Interviewer: The target is a recombinase family protein from Nocardia, with this sequence: MKPFALGYLRSDLAGPSQHWHEIRIRSLAKRYGYDLAKTIVFSDRTKDPIHQLISSVRNARAEAIFTPHVGHLGADIPSDLVSVCDIITVDDESTYARAYFRVPRDSAVLRGPNPILCHPDQAGLVGRS

The starting minibinder is: SKEEEALYQIVMNRPALRNLVLDAIEKKASPKQVDEVVKQIENSTGYSYDVAMRVYDRIKREQ

Backbone model:
Amino acid sequence: MKPFALGYLRSDLAGPSQHWHEIRIRSLAKRYGYDLAKTIVFSDRTKDPIHQLISSVRNARAEAIFTPHVGHLGADIPSDLVSVCDIITVDDESTYARAYFRVPRDSAVLRGPNPILCHPDQAGLVGRS
Amino acid sequence: SKEEEALYQIVMNRPALRNLVLDAIEKKASPKQVDEVVKQIENSTGYSYDVAMRVYDRIKREQ
């Protein structure tokens, strides 16, 4: 059974290309082996967009979010979002893998195509979710 | 080893991790880029860097 994913974009950033981004999100999710449940569309007026995304991820039992590029999520990959799902940026086909643990190695928060984020104090089975 | 086989199955059955590795292999990732991928596997699974590197190398050989 295929794992679920959500698409996500901001309509104000996508502009006239929004339909193209929705097609590309669906195509890449299919190629990666996800069942894309829906694409969530917010705007620059959406309140608490990252918290709403987290709720949507939990409600859909999604394992991943697909978005055109990091800018749709903000300045950086949000640490609270990547703690609950994988994030795939479609434009460069980059993956930001879900951060499950408080990492004892004191990994620095890195900014780039594949940032690694420390997950605060949430004990859980790594790679077992 | 048992750890290596367990992590291999996790990576190959979690599409984000599988495609992270396969994309790096296809793009002929530099040693620095490979290090970043392996660290992502480590942080996402809790398996050690050495086990994750062995899994990466195994998948690379299978391509």
């Amino acid at each position: 059974m295929k794992p679920f994913a959500l698409g996500y974009l901001r309509s104000d950033l996508a502009g006239p290309s929004q339909h193209w981004h929705e097609i590309r999100i669906r195509s890449l999710a299919k190629r990666y082996g996800y069942d894309l449940a829906k694409t969530i569309v917010f705007s620059d007026r959406t309140k608490d967009p990252i918290h709403q995304l987290i709720s949507s991820v939990r409600n859909a039992r999604a394992e991943a979010i697909f978005t055109p590029h990091v800018g749709h999520l903000g300045a950086d990959i949000p640490s609270d979002l990547v703690s609950v799902c994988d994030i795939i940026t479609v434009d460069d086909e980059s993956t930001y893998a879900r951060a499950y643990f408080r990492v004892p190695r004191d990994s620095a928060v890195l900014r780039g195509p594949n940032p690694i984020l420390c997950h605060p104090d949430q004990a859980g089975l790594v790679g077992r979710s | 080893s048992k750890e290596e086989e367990a992590l291999y199955q996790i990576v190959m059955n979690r599409p984000a991790l599988r495609n992270l590795v396969l994309d790096a292999i296809e793009k002929k990732a530099s040693p620095k880029q490979v290090d970043e991928v392996v660290k992502q596997i480590e942080n996402s699974t809790g398996y050690s860097y050495d086990v994750a590197m062995r899994v990466y190398d195994r998948i690379k050989r299978e391509q």

All structures and effects on binding here are computed, not measured. What does the binder substitution K39F do?

Designer: It is favored by the calculation and becomes the working design. Lys39, in the binder's helix 3, has no lasting contact with the target, whereas Phe39 rests against target Val103 and Arg105. The ring plausibly suits both the valine and the arginine's hydrocarbon stretch. As the pose adjusts, binder Asn43 gains a hydrogen bond to the Val103 backbone, and binder Asp23 moves away from the like charge of target Glu93.

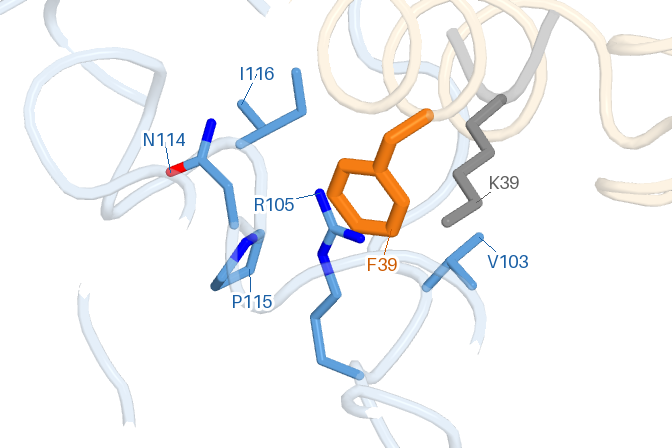
K39F beside target Val103 and Arg105, with the old side chain gray, the new one orange and target residues blue. Only one of the repeated predictions is pictured each time, with dashes for its possible hydrogen bonds; the discussion ignores those that don't recur across predictions.

Interviewer: What about Q40L, next door?

Designer: That design is inferior by the score, so Gln40 stays. Its amide hydrogen-bonds to the backbone of target Thr95 and Ala97, which a leucine side chain cannot do, and Leu40 finds no stable partner. The binder also moves, losing contacts that include its Leu20 against Thr95.

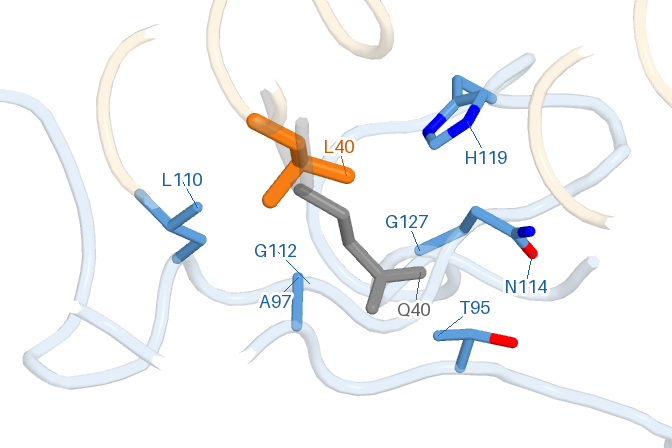
Q40L near target Thr95 and Ala97.

Interviewer: And N43V, further along that helix?

Designer: It is predicted to be tolerated, without a gain, and is not kept. Valine gives up the hydrogen bond to the backbone of target Val103 but nestles against that residue and Ala99. The main-chain bonds to target Tyr100 and Phe101 survive, which may be why little changes.

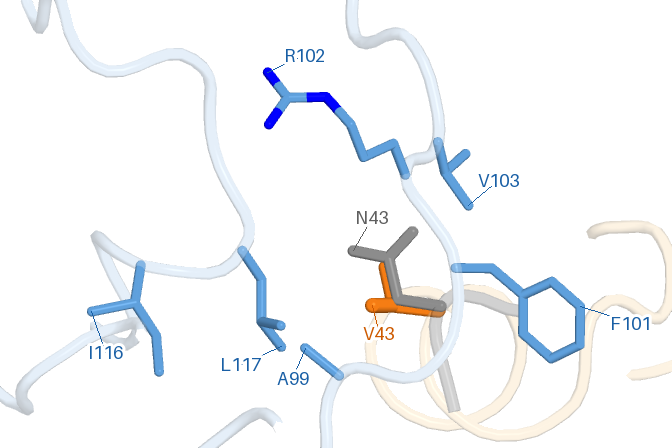
N43V with target Ala99, Phe101 and Val103.

Interviewer: How does R14F fare, in the loop before helix 2?

Designer: It comes out far behind in the prediction. Binder Arg14 forms a salt bridge with target Asp86, and with phenylalanine the binder cannot be placed reliably. A neutral ring offers that carboxylate no countercharge, which is the likely cause.

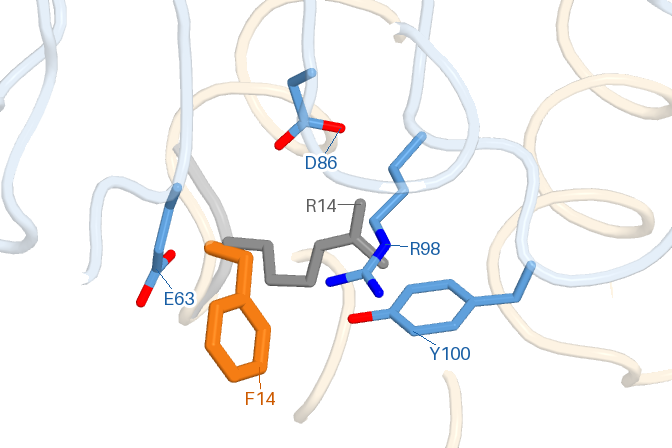
R14F laid onto the earlier design's pose, near target Asp86, Arg98 and Tyr100.

Interviewer: Back at position 43, what does N43M do?

Designer: The predicted effect is about neutral, so Asn43 remains. Methionine still lies against target Val103 and keeps the main-chain bonds to Tyr100 and Phe101, while binder Asp23 drifts back toward target Glu93. The backbone seems to matter more here than the side chain.

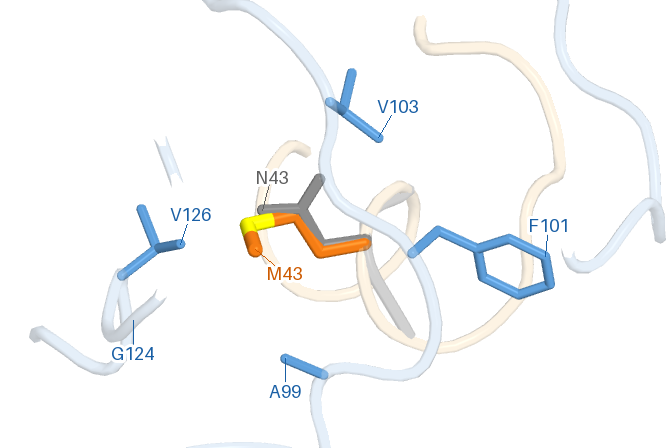
N43M near target Phe101 and Val103, with the old binder laid onto the new pose.

Interviewer: What happens with P15W, at the start of helix 2?

Designer: It is strongly disfavored by the calculation. Binder Pro15 fits against target Pro3 and Tyr34. Tryptophan keeps Pro3 but trades Tyr34 for Gly33, and binder Arg18 and Asn19 both lose hold of target Tyr32. The bulky ring appears to push the helix out of position.

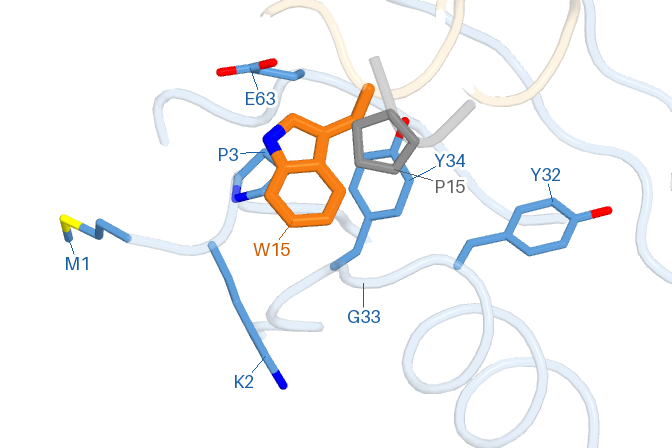
P15W among target Pro3, Tyr32, Gly33 and Tyr34.

Interviewer: And A16R together with L17D?

Designer: The pair is predicted to be very damaging. In helix 2, Ala16 makes a backbone hydrogen bond to target Tyr34 and sits against Asp86, while binder Leu17 only grazes target Ala97. After the change there is no dependable pose. Arginine may be too large, or aspartate may unsettle a hydrophobic position, but their effects cannot be separated.

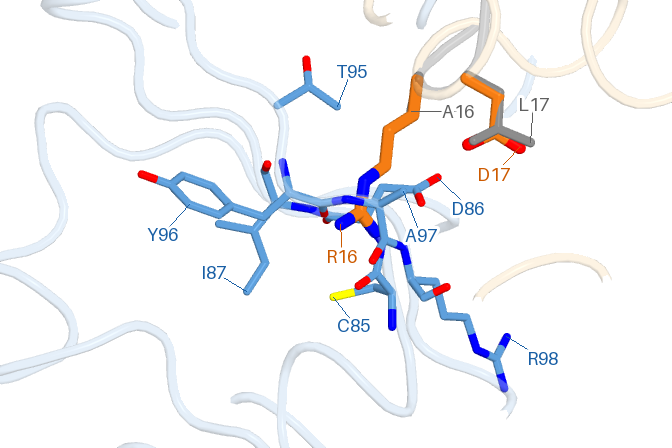
A16R and L17D laid onto the earlier design's pose, near target Asp86 and Ala97.

Interviewer: What about E36A with T45M, both in helix 3?

Designer: This design is far inferior by the score. Glu36 and Thr45 only brush target Arg105 and Phe101, respectively. Ala36 skims target Leu117 and Met45 settles on target Tyr100, but binder Asn43 loses its main-chain bond to Tyr100, and binder Glu42 leaves target Val103. That disruption may outweigh the new contact, though neither substitution can be blamed alone.

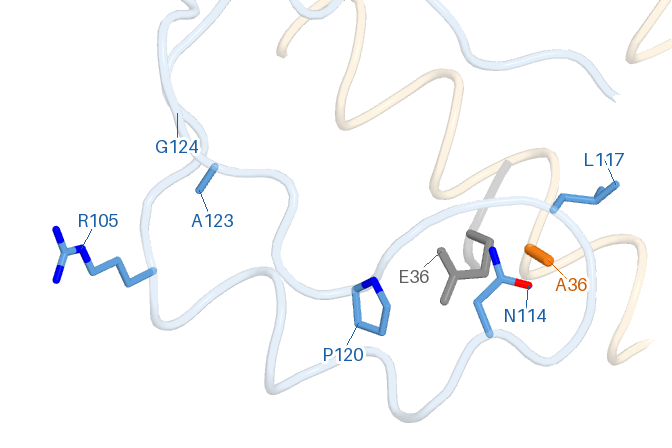
E36A with target Arg105 and Leu117.

Interviewer: How does L20K turn out?

Designer: Its predicted effect is strongly negative. Leu20, in helix 2, leans on target Thr95. Lysine does too, and adds a hydrogen bond to that residue's backbone, so the contacts don't explain the result. One possibility is the cost of partly burying a charge.

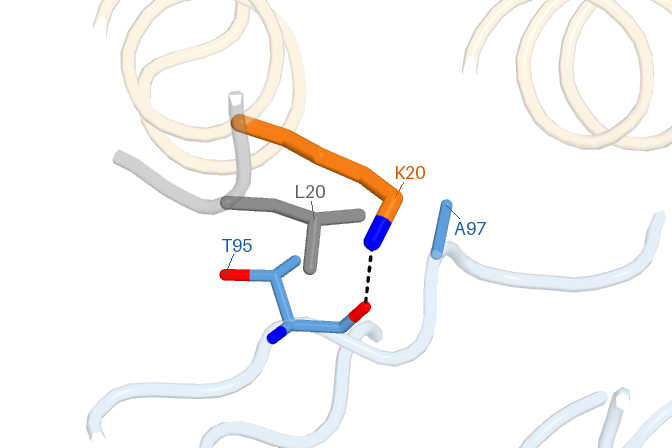
L20K beside target Thr95 and Ala97.

Interviewer: And R14A combined with K32R?

Designer: The calculation heavily disfavors it. Alanine cannot form the salt bridge to target Asp86, and no trustworthy pose emerges. Lys32, in the binder's helix 3, has no consistent target contact to lose, so position 14 is the likelier cause, as R14F also suggests, but this pair doesn't isolate it.

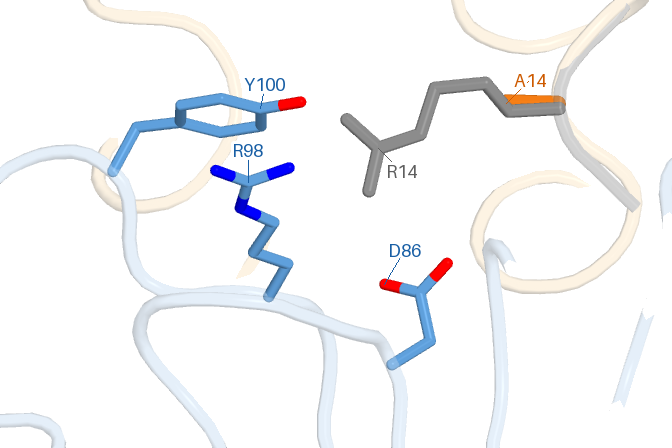
R14A laid onto the earlier design's pose, near target Asp86, Arg98 and Tyr100.

Interviewer: What does Y49F do, over in helix 4?

Designer: It comes out behind in the prediction. Binder Tyr49 lies against target Arg111, and without the hydroxyl the ring keeps no regular target contact. The binder repositions, pulling its Phe39 off target Val103 and Arg105, and its Glu42 off Val103. The tyrosine may therefore help hold helix 3 in place.

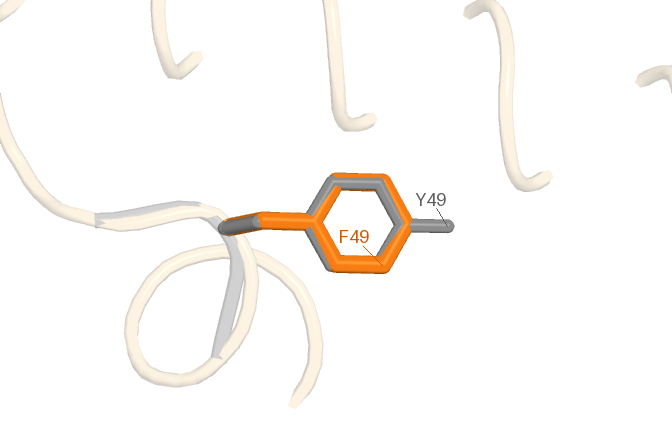
Y49F with the old binder laid onto the new pose and no target residue close enough to draw.

Interviewer: Returning to position 20, what about L20T?

Designer: It is much inferior by the score. Threonine hardly reaches target Thr95, and binder Gln40 and Asn43 lose their hydrogen bonds to the backbone of target Ala97 and Val103, respectively. Taken with lysine, this suggests the position needs both reach and a nonpolar side chain.

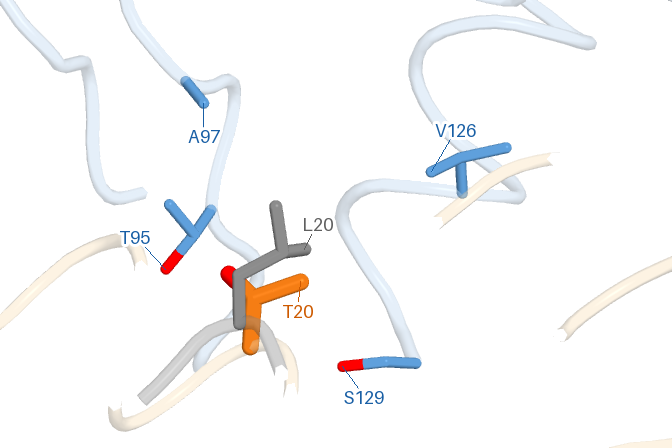
L20T near target Thr95 and Ala97.

Interviewer: And its neighbor, N19D?

Designer: That is predicted to be highly damaging. Binder Asn19 rests on target Tyr32, while the aspartate version has no convincing placement. The side chains are similar in shape, so charge is the probable difference: a carboxylate is costly to strip of water and a poor partner for an aromatic face.

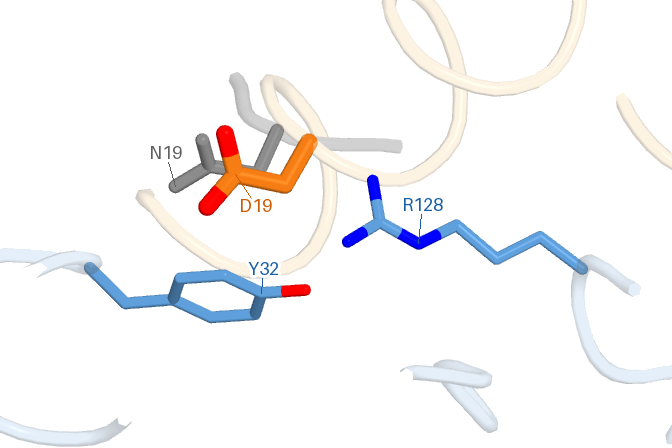
N19D with target Tyr32 and Arg128.

Interviewer: How does Q40E compare with the working design?

Designer: It falls far behind in the prediction. Glutamate still touches target Ala97 and bonds to its backbone, but the bond to Thr95 goes, and binder Glu42 and Asn43 no longer rest on target Val103. Neither glutamate nor leucine has glutamine's side-chain hydrogen-bond donor, which could explain both results.

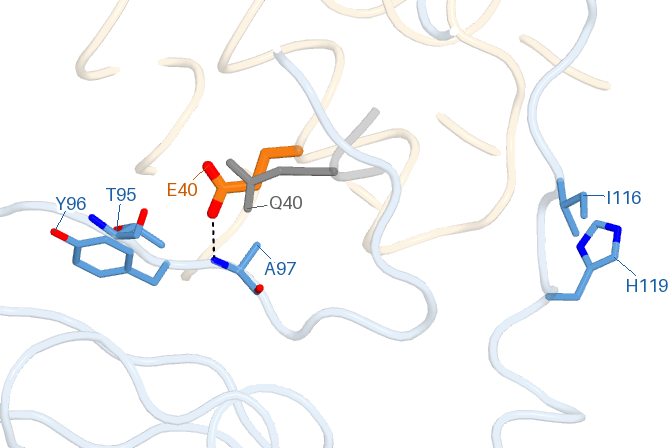
Q40E beside target Thr95, Tyr96 and Ala97.

Interviewer: What about N19H together with N43G?

Designer: This design is superior by the score, and both substitutions join K39F in the working design. His19 lies on target Tyr32 as asparagine does, perhaps with better ring-to-ring contact. Gly43 gives up the contacts with target Val103 yet keeps the main-chain bonds to Tyr100 and Phe101. Neither gains a new partner, so the contacts leave the improvement unexplained, and neither earns the credit alone.

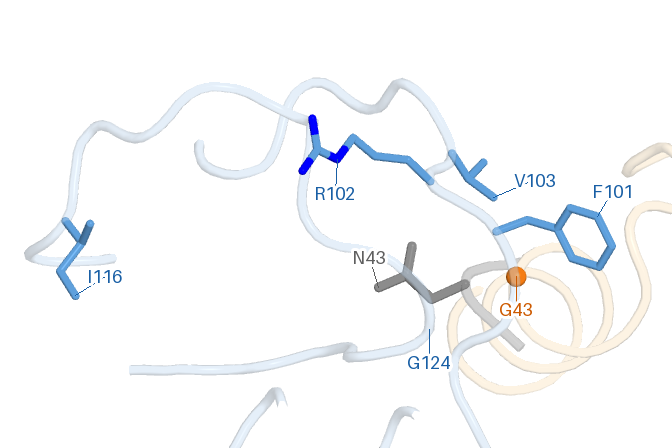
N43G near target Phe101, Arg102 and Val103.

Interviewer: On that background, what does D23N do?

Designer: The predicted effect is positive, and it is carried forward. In the working design, Asp23 of helix 2 is again close to target Glu93, where like charges should repel. Asparagine removes the charge and hydrogen-bonds to target Tyr32 and the Glu93 backbone, apparently turning a repulsion into an attraction with almost no change in size.

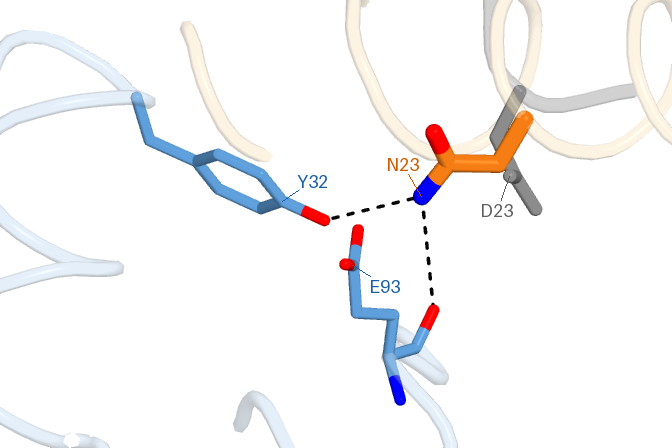
D23N with target Tyr32 and Glu93.

Interviewer: And R14N?

Designer: It is sharply disfavored by the calculation, so Arg14 stays. The short, neutral asparagine makes only glancing contact with target Tyr34 and Asp86, and the salt bridge is gone. Polarity alone seems unable to replace arginine's length and charge.

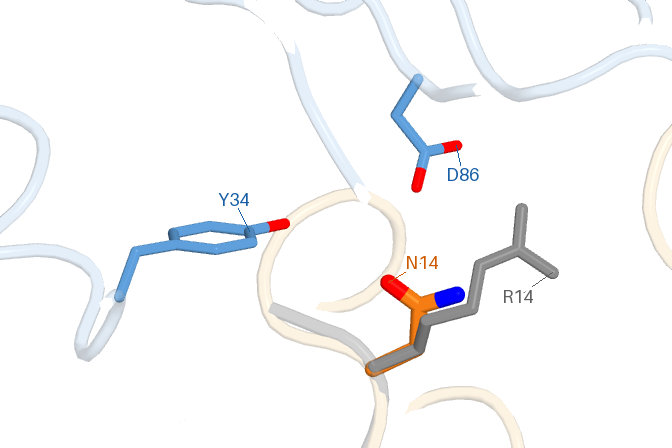
R14N near target Tyr34 and Asp86, with the old binder laid onto the new pose.

Interviewer: Which design is best overall?

Designer: The one carrying N19H, D23N, K39F and N43G, which comes out far ahead of the start in the prediction and has a confidently modelled interface. Its sequence is: SKEEEALYQIVMNRPALRHLVLNAIEKKASPKQVDEVVFQIEGSTGYSYDVAMRVYDRIKREQ

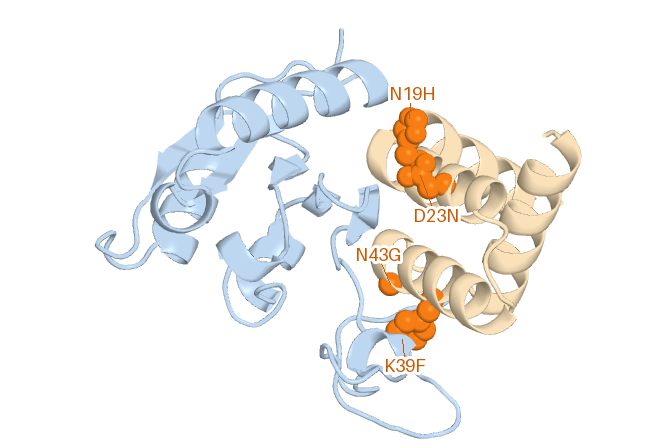
The whole final complex, with the target pale blue, the binder pale orange and side chains that differ from the start as orange spheres.

Interviewer: So what does this target want from a binder?

Designer: The predictions favor a long, positive arginine at binder position 14, paired with target Asp86. Along helix 2, they favor compact Pro15 and Ala16 near target Tyr34, an uncharged residue such as histidine at 19 on target Tyr32, nonpolar Leu20 on target Thr95, and a neutral amide at 23 beside target Glu93.

In helix 3, they favor an aromatic ring at 39 against target Val103 and Arg105, and glutamine at 40 bonding to the target backbone. Position 43 appears to work through its main chain, pairing with target Tyr100 and Phe101, and accepts several residues, including glycine alongside His19. In helix 4, tyrosine is preferred to phenylalanine at 49.

The calculations argue against removing the charge at 14, adding bulk at 15, putting an acid at 19, 23 or 40, shortening or charging the side chain at 20, and exchanging the amide at 40 for a hydrocarbon.